# Side-chain replacements in a nanobody against a Lachnoclostridium nuclear transport factor 2 family protein

The site on this nuclear transport factor 2 family protein from Lachnoclostridium posed a problem of mixed chemistry. Its aromatic and aliphatic side chains lay among lysines, glutamates and histidines, so a binder had to cover nonpolar surface without burying unpaired charges.

Target sequence: MLHTFIKDYYNTISFDRVEEWKEEALRDFFVRNAILFEYKDGIYHRKTIEEYVSEFTSLIKFHPECFEKGFQEKQVSVKIIENDIGMLVSSEYEKCYRISGKEIKEYGINNMSIVKEEGILKIACLIC

Starting nanobody (VHH) sequence: QVQLVESGGGLVQPGGSLRLSCAASRSISDLLFLGWYRQAPGKERESVASHYPGLSPTYADSVKGRFTISRDNAKNTVYLQMNSLKPEDTAVYYCTTLGPGLDYESWGQGTQVTVSS

Here is the predicted structure of the unmutated complex.
């Protein structure tokens, strides 16, 4: 169940064509007031799920040439700690896209705090 | 996140020239993409000039031969040289950059270019 949730997350953020991107589908993985932090250059940038999703949508809209062959986040590894009050996931992934015929592969980490909301798994916090 | 500030716009007569500047808040030396876009009243934002390092810059057909994109890594600044300006070049001009990992930059406030007699 948790492994399927993580696979579905990566499948949802990935697409072969820009028309397949559905921001609502990604938003549904998160609790309404989820907290996201993007870690860049030693600094954590706090974002809402709305900001995170709309920024990616804007990237697709205004830089379609970066998505000529789509965009992929592929799971490389996953480590799970599960107990009575929740789940912690640390997942390494490979980000793949193509710019001007050149394939770009980059490495990242998603650290997730996952809760059950009415029996449904949701991300409460994402550090990426 | 890189912050971008455009400048250098203004009012110019047809046939004139302007040089737009786009100052970045940090290094631009390893960017994946440098670009200029424009938006005229009532129209959607459109690409004007695009540069993927390692390739030749590309330009919208309407500006080819008149506009040149360039950069100065030491000043963290991207430029758009606009020559032989026409009334149809009137728009707000925006720059954008992408860093490694598709590091998205928010659009700045833009700089107004007006070509009118």
């Amino acid at each position: 169940m948790l492994h399927t949730f993580i696979k579905d997350y990566y499948n949802t953020i990935s697409f072969d064509r820009v028309e397949e991107w559905k921001e609502e589908a990604l938003r549904d993985f998160f609790v309404r007031n989820a907290i996201l932090f993007e870690y860049k250059d030693g600094i954590y940038h706090r974002k809402t799920i709305e900001e995170y999703v709309s920024e990616f949508t804007s990237l697709i809209k205004f830089h379609p040439e970066c998505f000529e062959k789509g965009f992929q986040e592929k799971q490389v590894s996953v480590k799970i700690i599960e107990n009575d009050i929740g789940m912690l996931v640390s997942s390494e992934y490979e980000k793949c896209y193509r710019i001007s015929g050149k394939e770009i592969k980059e490495y990242g980490i998603n650290n997730m705090s996952i809760v059950k909301e009415e029996g449904i798994l949701k991300i409460a916090c994402l550090i990426c | 996140q890189v912050q971008l500030v455009e400048s250098g716009g203004g009012l110019v007569q047809p046939g004139g020239s302007l040089r737009l500047s786009c100052a970045a808040s940090r290094s631009i030396s390893d960017l994946l993409f440098l670009g200029w876009y424009r938006q005229a009243p009532g129209k959607e934002r459109e690409s004007v000039a695009s540069h993927y390092p390692g390739l030749s810059p590309t330009y919208a057909d309407s500006v080819k031969g008149r506009f040149t994109i360039s950069r100065d890594n030491a000043k963290n600044t991207v430029y758009l040289q606009m020559n032989s300006l026409k009334p149809e070049d009137t728009a707000v001009y925006y720059c954008t950059t992408l860093g490694p990992g598709l590091d998205y930059e928010s659009w700045g406030q833009g700089t107004q270019v007006t070509v009118s007699s």

All structures and rankings here came from computation, and none from measurement. Numbering is sequential along each chain and follows no antibody scheme. A script chose the replacements, and each mutant was built on and compared with the current lead, initially the starting design, which could not be placed reliably on the target.

## p.Glu105Gln

Binder Glu105, in CDR3, had no assignable contacts. Its replacement was predicted to be neutral and was not kept. Gln105 found no consistent partner on the target.

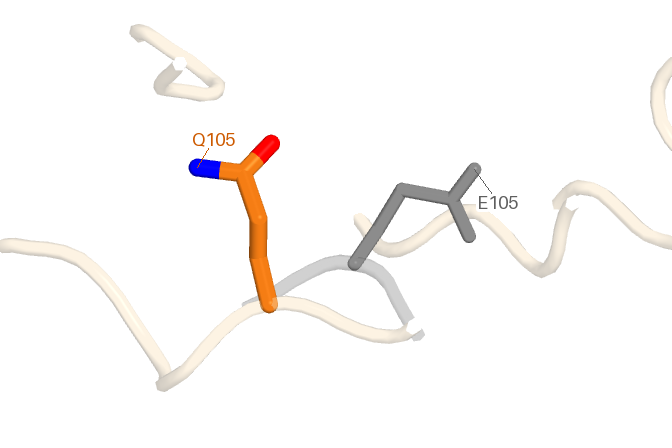
The p.Glu105Gln replacement, with the old side chain gray and the new one orange; target residues, blue in close-ups, are too distant to appear. The close-ups each come from a single predicted structure, whose polar contacts are dashed; some don't hold up in repeat predictions, and the text doesn't count them.

## p.Leu102Arg

The partners of binder Leu102, in CDR3, were likewise unknown. Arginine ranked lower and was dropped. The mutant's placement remained uncertain, so no contacts explained the result.

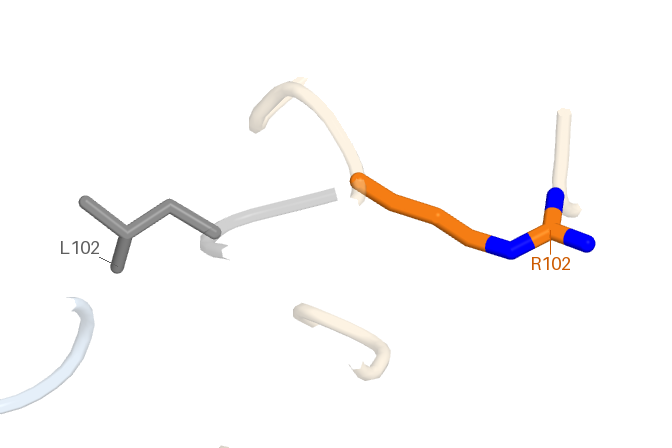
The p.Leu102Arg replacement, with the old binder laid onto the new pose and no target residue in range.

## p.Tyr52Asn/p.Leu102Met

Neither Tyr52 in CDR2 nor Leu102 had defined contacts in the current lead. Replacing both was predicted to be harmful, and the starting design stayed. No dependable complex emerged, and the two effects could not be separated.

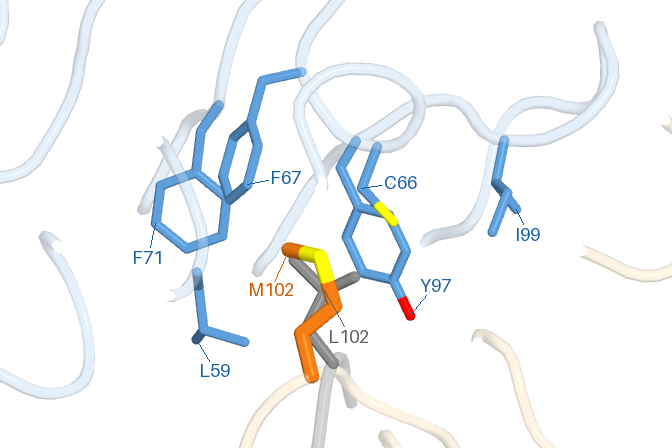
The p.Leu102Met replacement with target Leu59, Cys66, Phe67, Phe71, Tyr97 and Ile99.

## p.Pro100His

Binder Pro100, in CDR3, also lacked established partners. Histidine was predicted to improve binding, and this mutant became the current lead. The nanobody now took a defined position, although His100 only grazed target Lys40 and Glu106. Relief of proline's backbone constraint may have mattered more than those contacts.

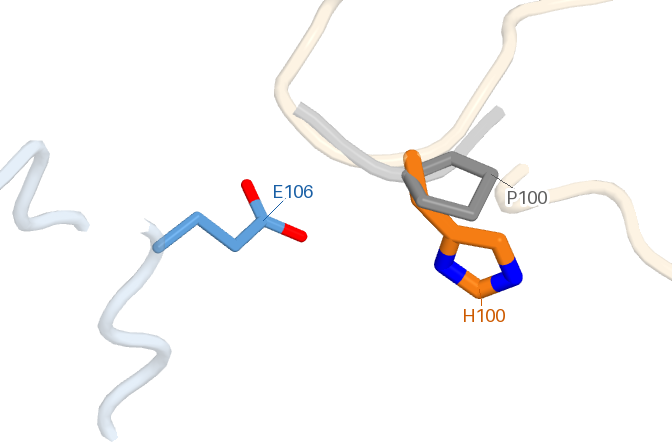
The p.Pro100His replacement with target Glu106.

## p.Tyr104Phe

Binder Tyr104, in CDR3, rested against target Lys40. Removing its hydroxyl was computed to be favorable, and the replacement was kept. Phe104 lay against target Glu38, Lys40 and His45, although binder Glu105 lost a hydrogen bond to target His63. The ring probably settled better without a polar group to accommodate.

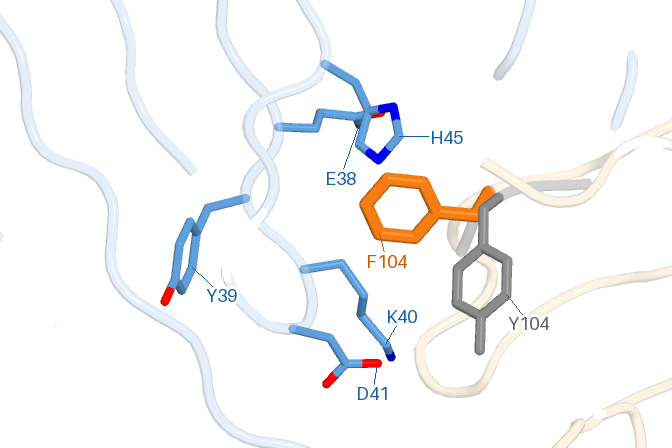
The p.Tyr104Phe replacement with target Glu38, Tyr39, Lys40, Asp41 and His45.

## p.Gly101Arg/p.Phe104Tyr

In CDR3, the Gly101 backbone hydrogen-bonded to target Lys95, Tyr97 and Glu106, while Phe104 met target Glu38, Lys40 and His45. The mutant ranked far lower and was discarded. It could no longer be placed reliably. Because the earlier Tyr104 lead had a defined position and differed only at 101, arginine was implicated, perhaps by crowding a close backbone approach.

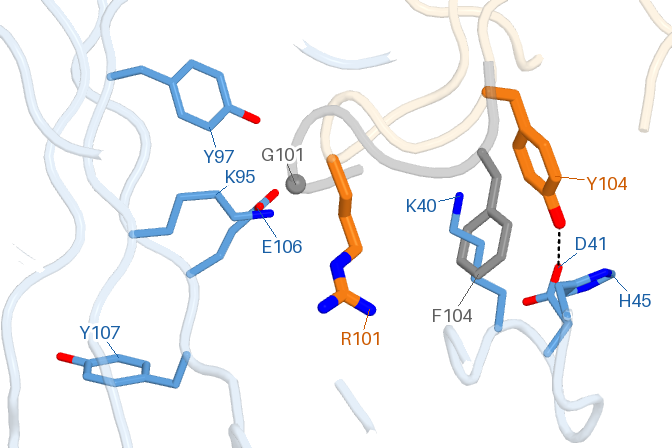
The p.Gly101Arg/p.Phe104Tyr replacements with target residues including Lys40, His45, Lys95, Tyr97 and Glu106.

## p.Leu32Ile

Binder Leu32, in CDR1, leaned on target Ile99. Its isomer was predicted to be strongly deleterious, and leucine stayed. The arrangement of the complex became uncertain. With hydrophobicity nearly unchanged, branching closer to the backbone probably disturbed the packing or the loop's shape.

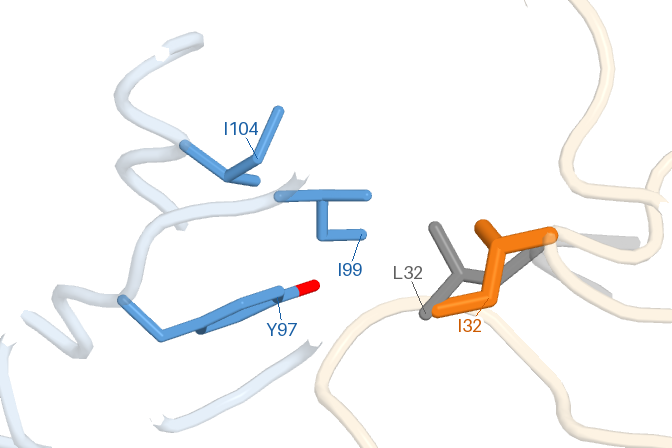
The p.Leu32Ile replacement with target Tyr97, Ile99 and Ile104.

## p.His100Tyr

Binder His100 lightly brushed target Lys40, Tyr97 and Glu106. Tyrosine was computed to be unfavorable and was not adopted. It skimmed only Tyr97 and Glu106. Binder Glu105 regained its hydrogen bond to target His63, while binder Gln1 lost a backbone hydrogen bond to target His45. The larger ring may have nudged the interface without adding useful packing.

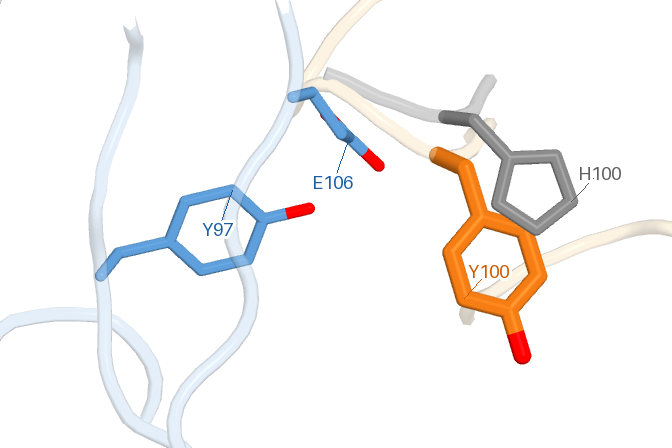
The p.His100Tyr replacement with target Tyr97 and Glu106.

## p.Tyr52Met/p.Leu98Phe

Binder Tyr52 hydrogen-bonded to target Glu65 and lay against Glu65, Cys66 and Ile99; Leu98, in CDR3, contacted target Leu59 and His63. The pair was predicted to impair binding severely and was rejected. No trustworthy placement remained. Loss of the phenol, crowding by phenylalanine, or both could have been responsible.

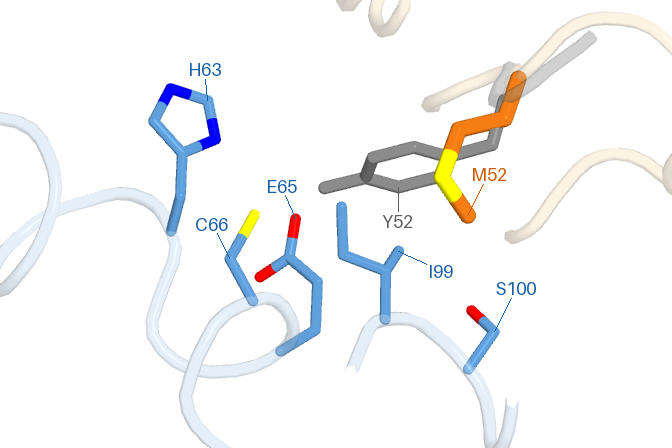
The p.Tyr52Met replacement with target His63, Glu65, Cys66, Ile99 and Ser100.

## p.His100Pro/p.Asp103Thr

Binder His100 made only glancing contacts, whereas Asp103, in CDR3, formed a salt bridge with target Lys95 and sat near the like-charged target Glu38. The mutant ranked much lower and was set aside. Its orientation was unresolved, as in the start. Restored proline was a plausible cause, but the aspartate's charge had been removed too.

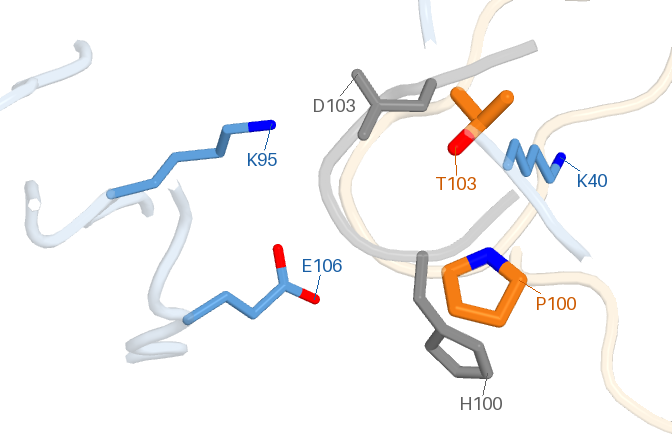
The p.His100Pro/p.Asp103Thr replacements with target Lys40, Lys95 and Glu106.

## p.Pro57Ile

Binder Pro57, in CDR2, had no persistent target contact. Isoleucine was predicted to be beneficial and was carried forward. Ile57 found no partner either, but binder Tyr52 gained a hydrogen bond to target His63, and binder Leu55 settled against target Ile99 and Lys102. Removing proline probably let the loop present its other residues better.

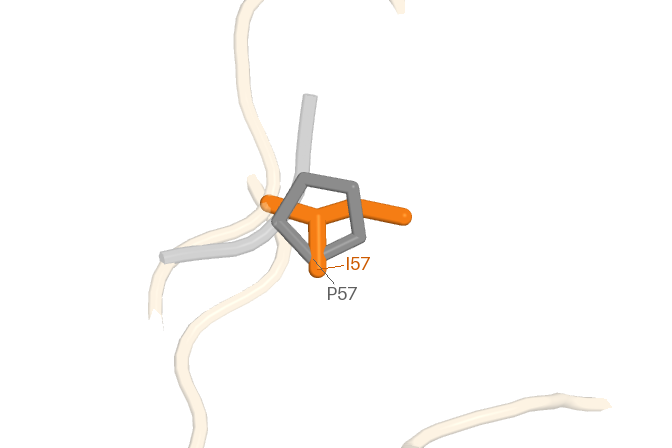
The p.Pro57Ile replacement, with no target residue near enough to draw.

## p.Tyr52Gly/p.Asp103Ala

Binder Tyr52 now hydrogen-bonded to target His63 and Glu65, and binder Asp103 still paired with target Lys95. Truncating both was predicted to be very harmful, and the current lead stood. Gly52 scarcely reached target Ser100, and Ala103 only grazed target Lys40. The nanobody shifted: its Phe33 and Pro53 met target Ile99 and its Tyr37 hydrogen-bonded to target Glu65, but its Leu55 and Leu98 lost packing. The new contacts apparently could not offset the losses.

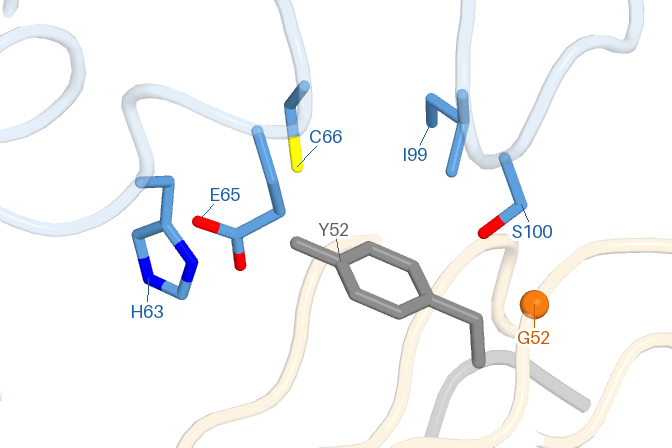
The p.Tyr52Gly replacement with target His63, Glu65, Cys66, Ile99 and Ser100.

## p.Asp103Ser/p.Glu105Gln

Binder Asp103 faced both Lys95 and Glu38 of the target, while binder Glu105 hydrogen-bonded to target Ser58 and rested on Leu59. The mutant ranked higher and became the current lead. Ser103 brushed target Glu38 and Lys40, Gln105 preserved the glutamate's contacts, and binder Gly101 lost its backbone bond to target Tyr97. Reduced repulsion may have outweighed the lost salt bridge, although neither replacement was tested alone in this background.

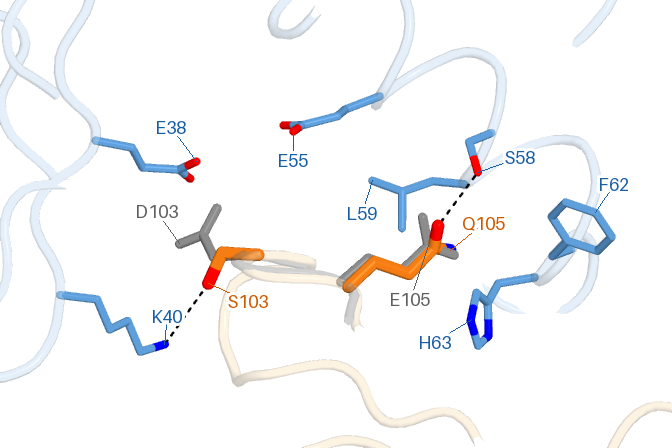
The p.Asp103Ser/p.Glu105Gln replacements with target residues including Glu38, Lys40, Glu55, Ser58 and Leu59.

## p.Leu98Glu/p.Phe104Gln

Binder Leu98 covered target Leu59 and His63, and binder Phe104 covered target Glu38, Lys40 and His45. The polar replacements were computed to be highly unfavorable and were dropped. The complex lost its defined geometry, possibly because side chains that are costly to dehydrate had replaced nonpolar packing.

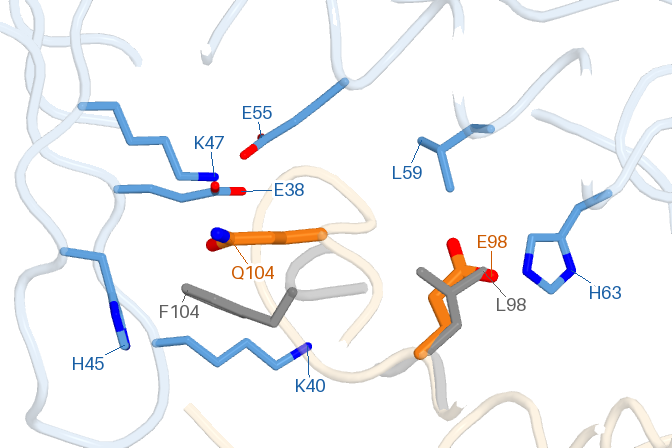
The p.Leu98Glu/p.Phe104Gln mutant laid onto the earlier pose, with target residues including Glu38, Lys40, His45, Leu59 and His63.

## p.Tyr52Asp/p.Phe104Ala

Binder Tyr52 sat against target Glu65, Cys66 and Ile99, and binder Phe104 against the strand surface around target Lys40. Removing both rings was predicted to be severely deleterious, so both were retained. No reliable complex was obtained. Lost packing was a likely cause, perhaps compounded by repulsion between Asp52 and target Glu65.

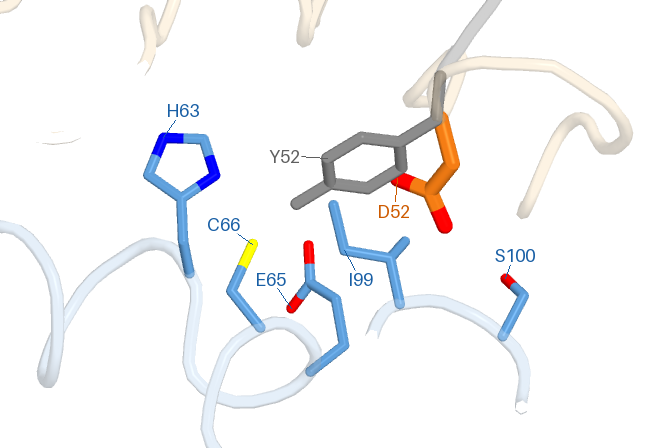
The p.Tyr52Asp replacement, with the mutant laid onto the earlier pose beside target His63, Glu65, Cys66, Ile99 and Ser100.

## p.Arg26Asp/p.Gly99Asp

Binder Arg26, in CDR1, made marginal contact with target Ile43, as Gly99, in CDR3, did with target Lys40. The pair was predicted to be helpful and was kept. Asp26 had no lasting partner, whereas Asp99 lay against Lys40 and formed a salt bridge with it. That bridge offered a plausible explanation, but the replacements were not tested separately.

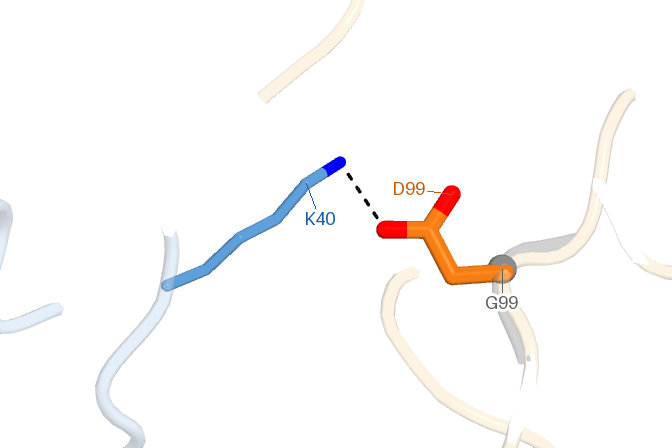
The p.Gly99Asp replacement with target Lys40.

## The accumulated replacements

The best design carried p.Arg26Asp/p.Pro57Ile/p.Gly99Asp/p.Pro100His/p.Asp103Ser/p.Tyr104Phe/p.Glu105Gln. It ranked far higher than the start, and its interface was predicted with confidence.

Final sequence: QVQLVESGGGLVQPGGSLRLSCAASDSISDLLFLGWYRQAPGKERESVASHYPGLSITYADSVKGRFTISRDNAKNTVYLQMNSLKPEDTAVYYCTTLDHGLSFQSWGQGTQVTVSS

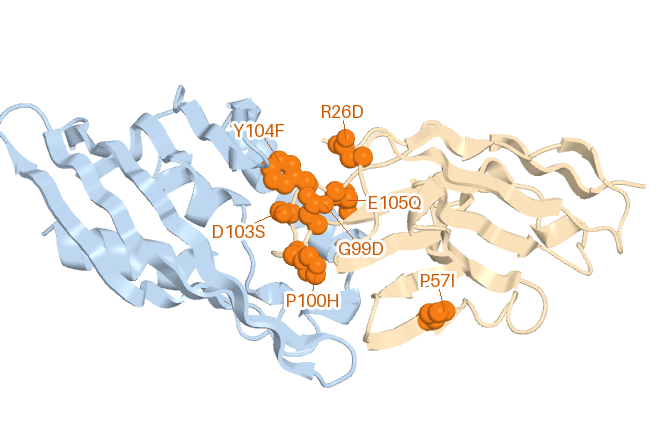
The whole final complex, with the target pale blue, the binder pale orange and side chains that differ from the start as orange spheres.

The predictions favored a broad nonpolar interface. Binder Leu32 met target Tyr97 and Ile99, binder Leu98 met target Leu59 and His63, and binder Leu102 lay among target Cys66, Phe67, Phe71 and Tyr97. The nanobody's framework residues Tyr37, Arg45 and Trp107, never varied, surrounded target Phe62. At binder position 104, phenylalanine was preferred to tyrosine.

Around this packing, the favored design matched polar groups locally: a phenol at binder position 52 for target His63 and Glu65, an acid at 99 for target Lys40, and a glycine backbone at 101 for target Lys95 and Glu106. Uncharged polar residues at 103 and 105 were preferred as a pair.

The predictions argued against proline at binder positions 57 and 100, tyrosine at 100, isoleucine at 32, and arginine at 101 or 102. They also discouraged giving up Tyr52, Leu98 or the ring at 104, although that evidence came only from double replacements.